# A nanobody against a helix and loop surface of phosphoheptose isomerase

An arginine on one of the target's helices was the most distinctive residue of this site, lying against both a tyrosine and another arginine from the starting nanobody. The target was phosphoheptose isomerase from Picrophilus torridus. All structures were computed, and every effect below came from comparing predicted interfaces, with nothing measured at the bench.

Target sequence: MDINSYIEDDINMLKSIDIKAITRIADLIIKTIENNGKIISFGNGGSSADADHLTAELNGHFLRSRSALPALSLSNGSVITAISNDYGYENVFSRQIEALCNENDCVIGITTSGRSINVINALKKARDKNAITIAMTGSNHELLKNICNEVIYVNSDKTPNIQDIHTAIIHIISYIIDEHFY

Starting nanobody: QVQLQESGGGLVQAGGSLRLSCAASGRTLLIMIMGWFRQAPGKEREFVAAIDWTYGDTKYVDSVKGRFTISRDNSKNTVYLEMNSLKPEDTAVYYCGASRVRTEPGELGQFVDYWGQGTQVTVSS

Backbone model:
């Protein structure tokens, strides 16, 4: 893929973002917070950075000054290495969900492939705990639709383009949340 | 977790009308789609109608199109089935079902997580 095609793909994907899905997801997050729940997010690599980014927008703020909102990203390096070493990498997020997730919480798994086993395991664990489950993904979303309350996806199989659009989705969600809580 | 309670069943003459209600309680934020199913004696439970909780998109089995209307009142966590032009073949126990998976309303039967106890509808000649 050349640079011009990369940029053009991003432009087309931005134009096709599912605003109704974003609105539904923002509403689930808002209602979770209003019911004294927290938002837990996680992913691998760049999707771990995306989980941190969403957490920063909630604990901090996006564009409006407002109270800190309850969110947690499952990205603590010491926790990840301890669980990987003793229980396997496939369990790094699900074991944290086992410890931290309550039924009032909302859990957001971020996987561009739609097949990250550690993300899927954590979403299934959160479902078993009756938490709200949300996935952010790419074109391989069929499995996640059978697990999660909501799925938002980018119609691509290219991780870099998917993650570019996931960042935009995080900002739009943060905008809606700011407008509700300021 | 989620409890569903149907009401509004009863005896009605052919050609008459009846309105069923299904109230959801408990952790209702988990509900993505709700719908109605029915079961006549000695038959399998069959899909009647479903509605997406957020968008209000609906689907009906062909035998009830034009006669039944499904609707929702999100403020009361309640789904309604307005049944008009009732026929003796509509006689059944009507069950409310709900799914925590967002899918097409016509696919609800594959994903029901919560069932109500049912309400009897009897249509006499």
């Amino acid at each position: 893929m050349d640079i011009n095609s990369y940029i053009e793909d991003d432009i087309n994907m931005l134009k096709s973002i599912d605003i109704k899905a974003i609105t539904r997801i923002a509403d689930l997050i808002i209602k979770t917070i209003e019911n004294n729940g927290k938002i837990i997010s996680f992913g691998n690599g760049g999707s771990s950075a995306d989980a941190d980014h969403l957490t920063a927008e909630l604990n901090g703020h996006f564009l409006r000054s407002r109270s800190a909102l309850p969110a947690l990203s499952l990205s603590n390096g010491s926790v990840i290495t301890a669980i990987s070493n003793d229980y396997g990498y496939e369990n790094v997020f699900s074991r944290q969900i086992e410890a931290l997730c309550n039924e009032n919480d909302c859990v957001i798994g971020i996987t561009t492939s739609g097949r990250s086993i550690n993300v899927i395991n954590a979403l299934k664990k959160a479902r078993d705990k009756n938490a709200i489950t949300i996935a952010m993904t790419g074109s391989n979303h069929e499995l996640l639709k059978n697990i999660c309350n909501e799925v938002i996806y980018v119609n691509s199989d290219k991780t870099p383009n998917i993650q570019d659009i996931h960042t935009a989705i995080i900002h739009i969600i943060s905008y809606i949340i700011d407008e509700h809580f300021y | 977790q989620v409890q569903l309670q149907e009401s509004g069943g009863g005896l009605v003459q052919a050609g008459g009308s009846l309105r069923l209600s299904c109230a959801a309680s408990g952790r209702t934020l988990l509900i993505m789609i709700m719908g109605w199913f029915r079961q006549a004696p000695g038959k399998e439970r069959e899909f009647v109608a479903a509605i997406d909780w957020t968008y209000g998109d609906t689907k009906y089995v062909d035998s009830v199109k034009g006669r039944f209307t499904i609707s929702r009142d999100n403020s009361k966590n309640t789904v309604y089935l307005e049944m008009n032009s009732l026929k003796p073949e509509d006689t059944a126990v009507y069950y409310c079902g709900a799914s925590r998976v967002r899918t097409e309303p016509g696919e609800l039967g594959q994903f029901v997580d919560y069932w109500g106890q049912g309400t009897q509808v009897t249509v006499s000649s």

Residues are numbered sequentially along each chain, without an antibody numbering scheme. The helical arginine was target R24, flanked in the starting model by binder Y55 of CDR2 and R102 of CDR3. CDR1 covered target L28, K31, I132 and nearby loops, while CDR3 also reached target R127, N146, N149 and E150. Each variant was compared with the parent sequence, meaning the best design up to that point.

## 1. M34A and T54R

Together, M34A and T54R tightened the binder's predicted hold on the target. Binder position 34, in CDR1, made no persistent contact as either methionine or alanine. In CDR2, T54 had only grazed target R24, whereas the longer R54 came close to target K31. That pairing of positive charges did not explain a gain, although the acidic target D27 lay on the same helix and may have compensated. Neither replacement could be credited separately, and both entered the parent sequence.

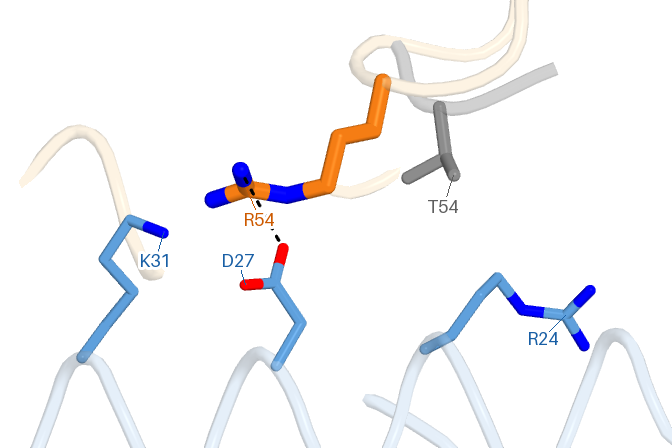
T54R beside target R24, D27 and K31, with the old side chain in gray, the new one in orange and target residues in blue. Throughout, dashed lines are the polar contacts of just the one model drawn; a bond that most other predictions lack is treated as absent in the text.

## 2. R27K and R102L

The next variant combined R27K with R102L, and predicted binding was greatly diminished. Binder R27, in CDR1, had donated a hydrogen bond to the backbone of target E103. Binder R102 had rested against target R24 and E150, forming a salt bridge with the latter. Lysine keeps arginine's charge with less reach, while leucine cannot form a salt bridge at all. The variant could not be placed reliably on the target, so its contacts were unknown, and it was dropped.

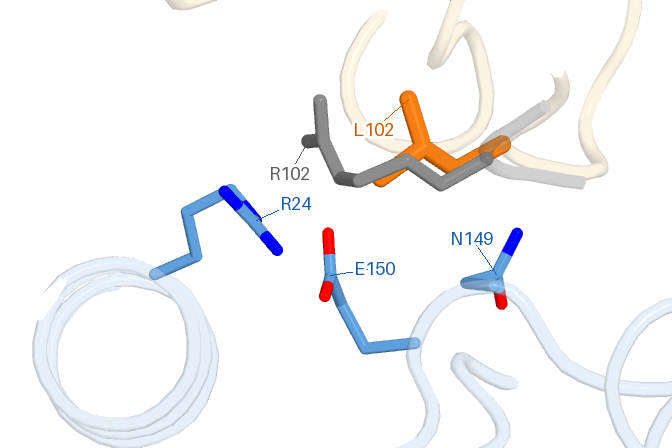
R102L with target R24, N149 and E150.

## 3. D113E

With D113E, the nanobody likely ranked alongside the parent sequence as a binder. D113, in CDR3, formed a salt bridge with target R127, and glutamate preserved it. The flexible arginine apparently accommodated an acid one methylene longer. With nothing gained, aspartate stayed.

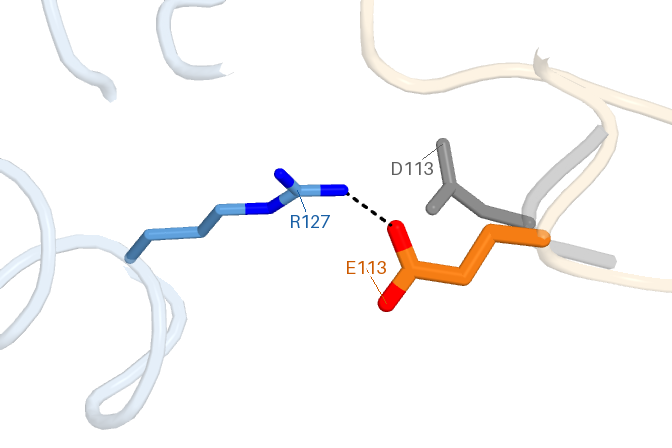
D113E with target R127.

## 4. D113L

D113L gave what was likely a far poorer binder than the parent sequence. Leucine is branched like aspartate but has no carboxylate to offer target R127, and no dependable binding mode emerged. Taken with the tolerated glutamate, this suggested that negative charge mattered more here than exact length. D113 was retained.

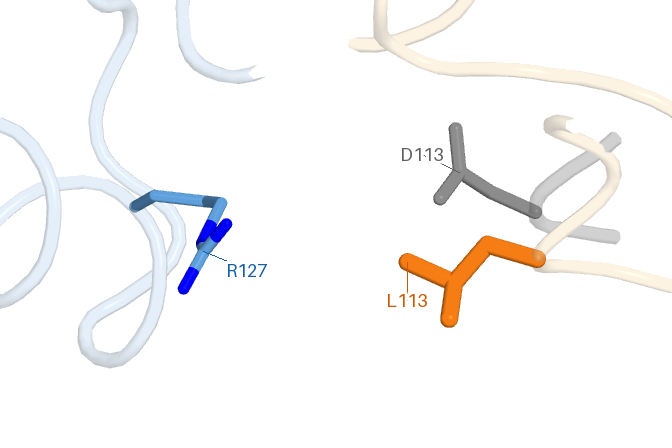
D113L with target R127.

## 5. P105L

P105L left the modelled grip on the target tighter than that of the parent sequence. Neither proline nor leucine at this CDR3 position touched the target consistently, so direct contacts offered no explanation. Proline restricts backbone geometry, and its removal may have let the loop settle more favorably. L105 was carried forward.

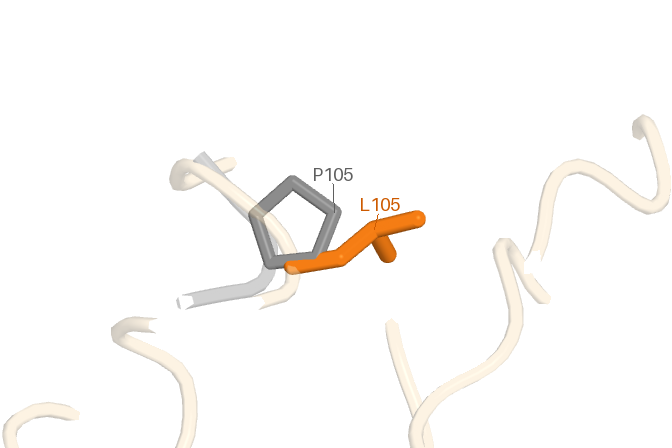
P105L, with no target residue close enough to be drawn.

## 6. E104D

When E104D was examined, predicted binding was essentially unaffected. This CDR3 residue of the binder had no lasting contact with the target before or after. Shortening an unpartnered acid while keeping its charge would be expected to do little, and the parent sequence kept glutamate.

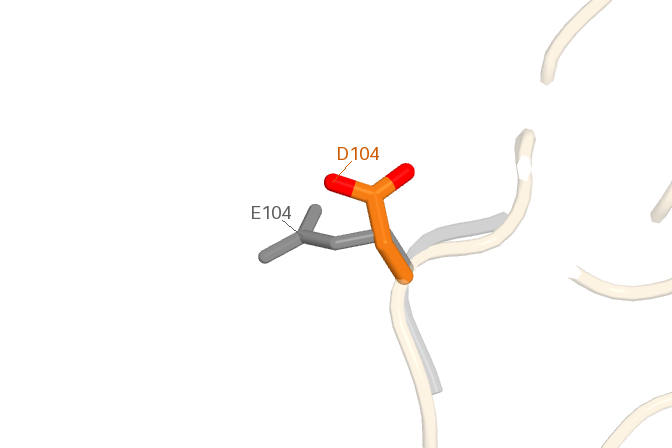
E104D, with no target residue near enough to be shown.

## 7. L29Y and Y55E

With L29Y and Y55E, the variant likely ranked below the parent sequence as a binder. Binder L29 had nestled among target L28, K31 and I132, while tyrosine kept K31 and I132 but lost L28. In CDR2, E55 lay against target R24 as Y55 had, and added a salt bridge to it.

Elsewhere, binder R54 gained contact with target R24, and binder F111 with target N146. CDR1 loosened, however: R27 left target N104, and L30 lost both its contact with target N130 and its backbone hydrogen bond to target N149. The bulky ring at position 29 may have displaced the loop, though the pair could not establish that. Neither replacement was kept.

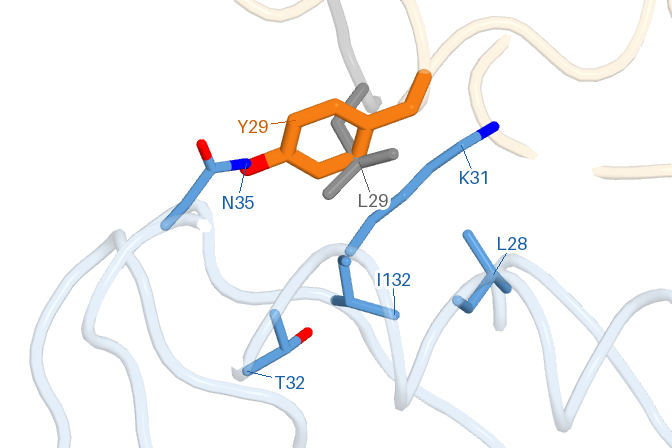
L29Y with target L28, K31, T32, N35 and I132.

## 8. L30D and R102V

L30D with R102V produced a binder expected to be much weaker than the parent sequence. Binder L30 had leaned on target N130 while its backbone bonded to target N149, and aspartate put a charge in place of that nonpolar side chain. Valine at binder position 102 was short and neutral, unable to reproduce the salt bridge to target E150. Either replacement could have been responsible, since the model found no convincing placement, and both were discarded.

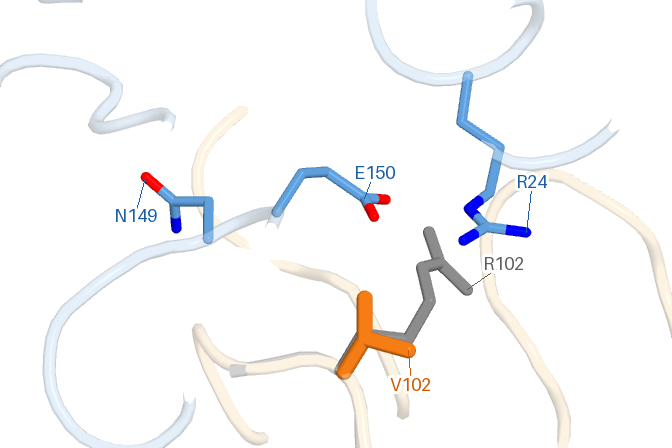
R102V with target R24, N149 and E150, the variant laid onto the earlier design's pose.

## 9. L29Y and M32L

L29Y and M32L together left the predicted hold far looser. In the parent sequence, binder L29 fitted against target L28, K31 and I132, and binder M32 lay on target N149. The replacements introduced a broad ring and a shorter, branched side chain into CDR1, and the position of the nanobody became uncertain. The earlier tyrosine variant had still docked, so M32L may have contributed, but the partner replacement differed between the two. The parent sequence stood.

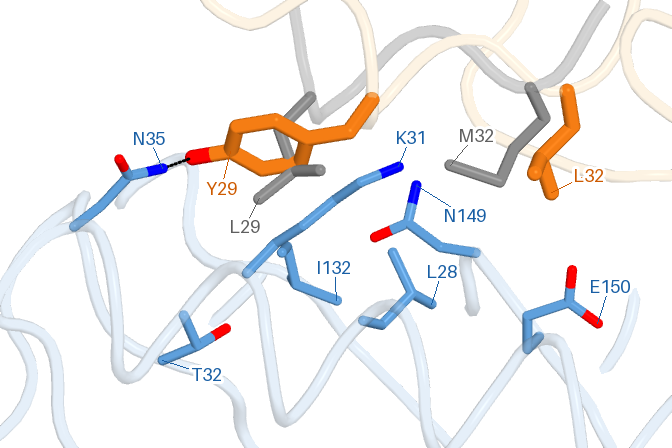
L29Y and M32L with target L28, K31, I132, N149 and E150 among the residues drawn.

## 10. Y55I and R102E

Y55I was examined with R102E, and computed binding was sharply reduced. Both binder positions had touched target R24. Isoleucine removed the aromatic face at 55, and glutamate reversed the charge at 102. That reversal might have suited R24, but it would also have set an acid against target E150, the former salt bridge partner. No trustworthy complex was obtained to settle the matter, and the pair was rejected.

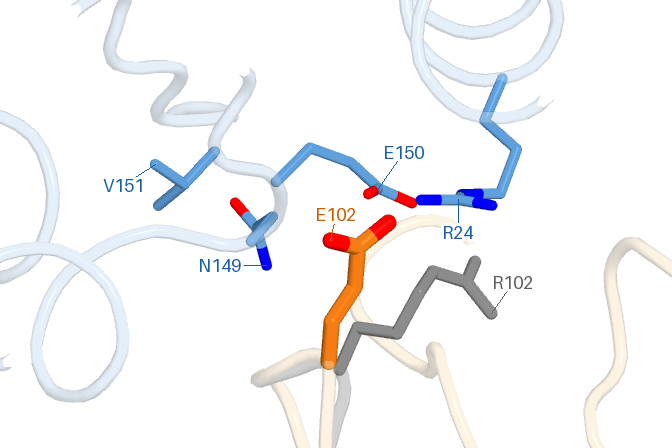
R102E with target R24, N149, E150 and V151, the variant superposed on the earlier design's pose.

## 11. R100W and R102D

With R100W and R102D, the nanobody likely fell far below the parent sequence as a binder. Binder R100 had hydrogen bonded to the backbone of target R127, and its own backbone to target N149. Rigid tryptophan is a poor stand-in for that long, flexible donor, and aspartate at 102 again put an acid where target E150 had been paired. The model gave no reliable docking, and both arginines stayed. Every variant lacking R102 had fared very badly, although each carried a second replacement.

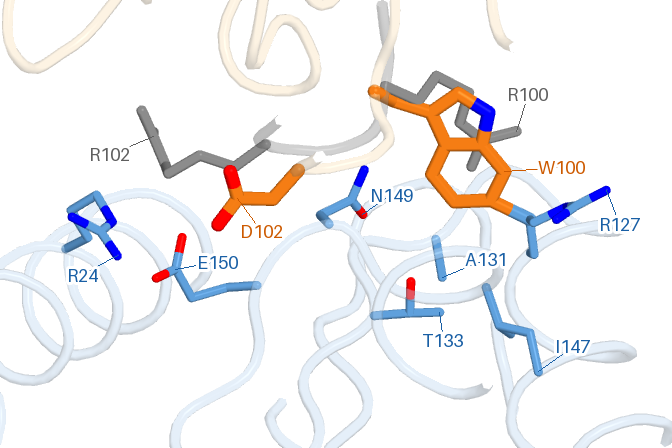
R100W and R102D with target R24, R127, A131, N149 and E150 among the residues drawn.

## 12. Y55E and Q110D

Y55E with Q110D made a likely better binder than the parent sequence. Binder E55 preserved the tyrosine's contact with target R24 and added a salt bridge, while CDR3 position 110 had no regular target contact as glutamine or aspartate. The new charge pair was the most visible explanation, but an indirect contribution from D110 could not be excluded. The result also pointed toward L29Y as the liability in variant 7. Both replacements joined the parent sequence.

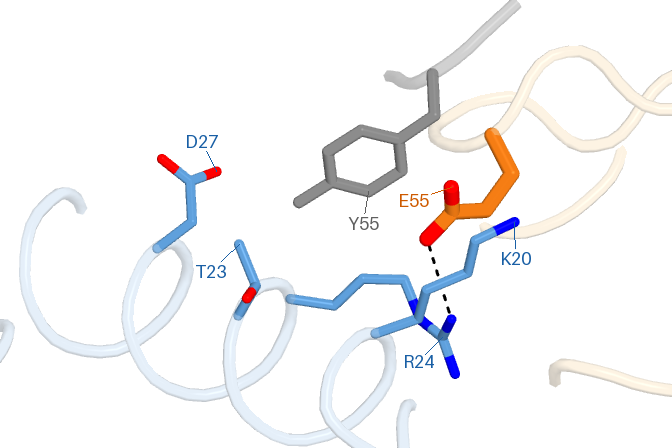
Y55E with target K20, T23, R24 and D27.

## 13. W53R and E104D

W53R and E104D greatly loosened the predicted hold on the target. Neither binder residue had maintained a target contact, and the variant had no well-defined placement, so contacts did not account for the loss. E104D alone had been neutral in an earlier parent sequence, which made W53R the likelier cause. The tryptophan may have supported CDR2 or its neighboring loops from within the nanobody. The variant was set aside.

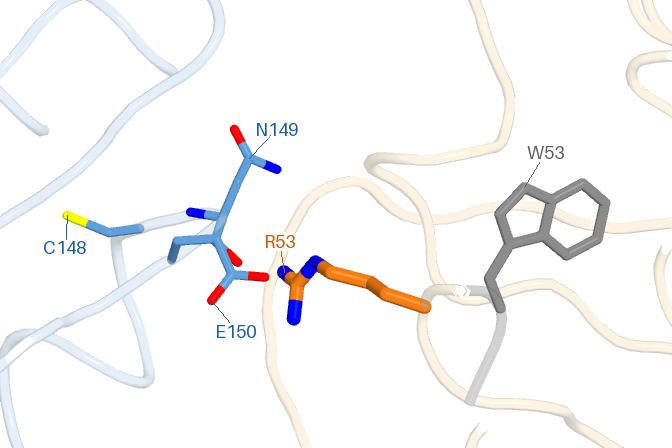
W53R with target C148, N149 and E150.

## 14. L29F

L29F was examined alone, and modelled binding was greatly diminished. Of leucine's partners, target L28, K31 and I132, phenylalanine kept only I132. Binder L30 again lost target N130 and its backbone bond to target N149. Binder R27 gained contact with target E103, and binder R54 moved away from target K31 and touched D27, but these shifts did not compensate. As with tyrosine, an aromatic ring seemed to fit this patch poorly and disturb the adjacent CDR1 contacts. L29 remained.

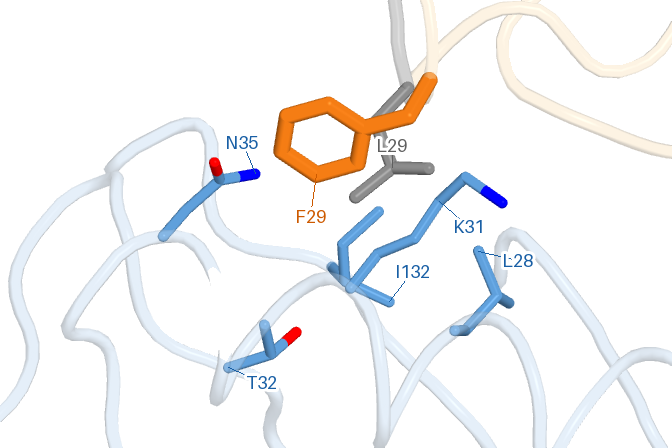
L29F with target L28, K31, T32, N35 and I132.

## 15. V101Y

With V101Y, the design likely ranked below the parent sequence as a binder. V101, in CDR3, had touched only target N146. Tyrosine spread across target N146, I147 and C148 and hydrogen bonded to the N146 backbone, yet the backbone bond from binder L30 to target N149 disappeared. The added local contact may have come at the expense of the wider fit, and valine was kept.

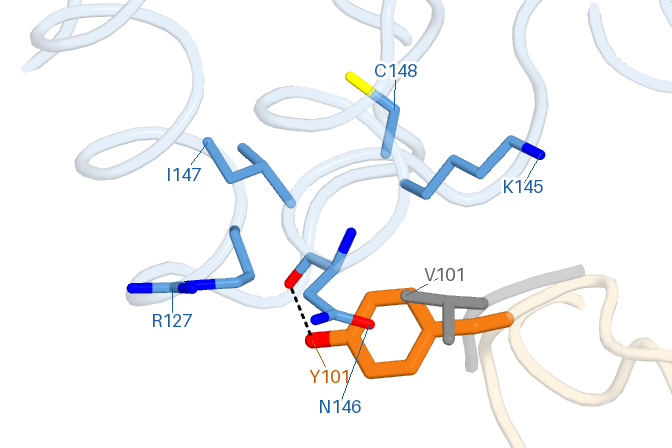
V101Y with target R127, K145, N146, I147 and C148.

## What the target wanted from a binder

The best design was variant 12, carrying M34A, T54R, P105L, Y55E and Q110D. It was predicted to bind far better than the starting nanobody, with moderate confidence in its interface.

Final sequence: QVQLQESGGGLVQAGGSLRLSCAASGRTLLIMIAGWFRQAPGKEREFVAAIDWREGDTKYVDSVKGRFTISRDNSKNTVYLEMNSLKPEDTAVYYCGASRVRTELGELGDFVDYWGQGTQVTVSS

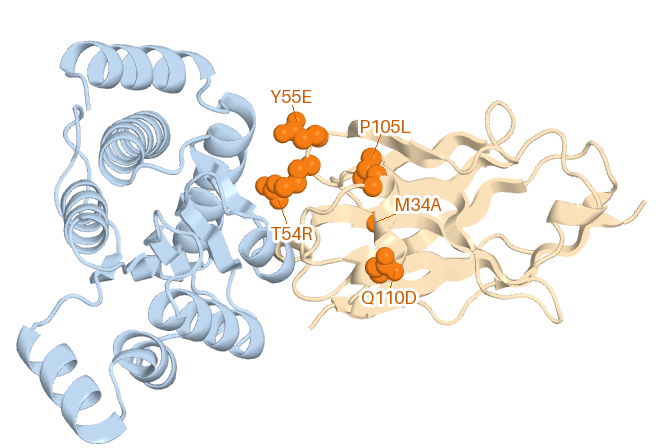
The final complex, with the target in pale blue, the binder in pale orange and side chains differing from the start as orange spheres.

In CDR1, the predictions favored a compact aliphatic residue at 29, with leucine fitting target L28, K31 and I132. Beside it, binder L30 and M32 provided nonpolar contact along the target loops, and binder R27 bonded to the backbone of target E103 and N130. The backbone bond from binder L30 to target N149 was lost in every weaker variant that could still be placed.

In CDR2, the favored design offered complementary charges to the target helix: binder E55 paired with target R24, and binder R54 with target D27, despite nearby K31. In CDR3, it kept R100 as a hydrogen bond donor to target R127, N130 and A131, and R102 opposite target E150. The case for these residues rested on modelled contacts and paired replacements. Single replacements supported a small V101 against target N146, leucine over proline at 105, and an acid at 113, although the salt bridge from 113 to target R127 was not among the final model's contacts.

The predictions argued against aromatic rings at binder positions 29 and 101, against leucine in place of the acid at 113, and, less directly, against giving up R102 or W53.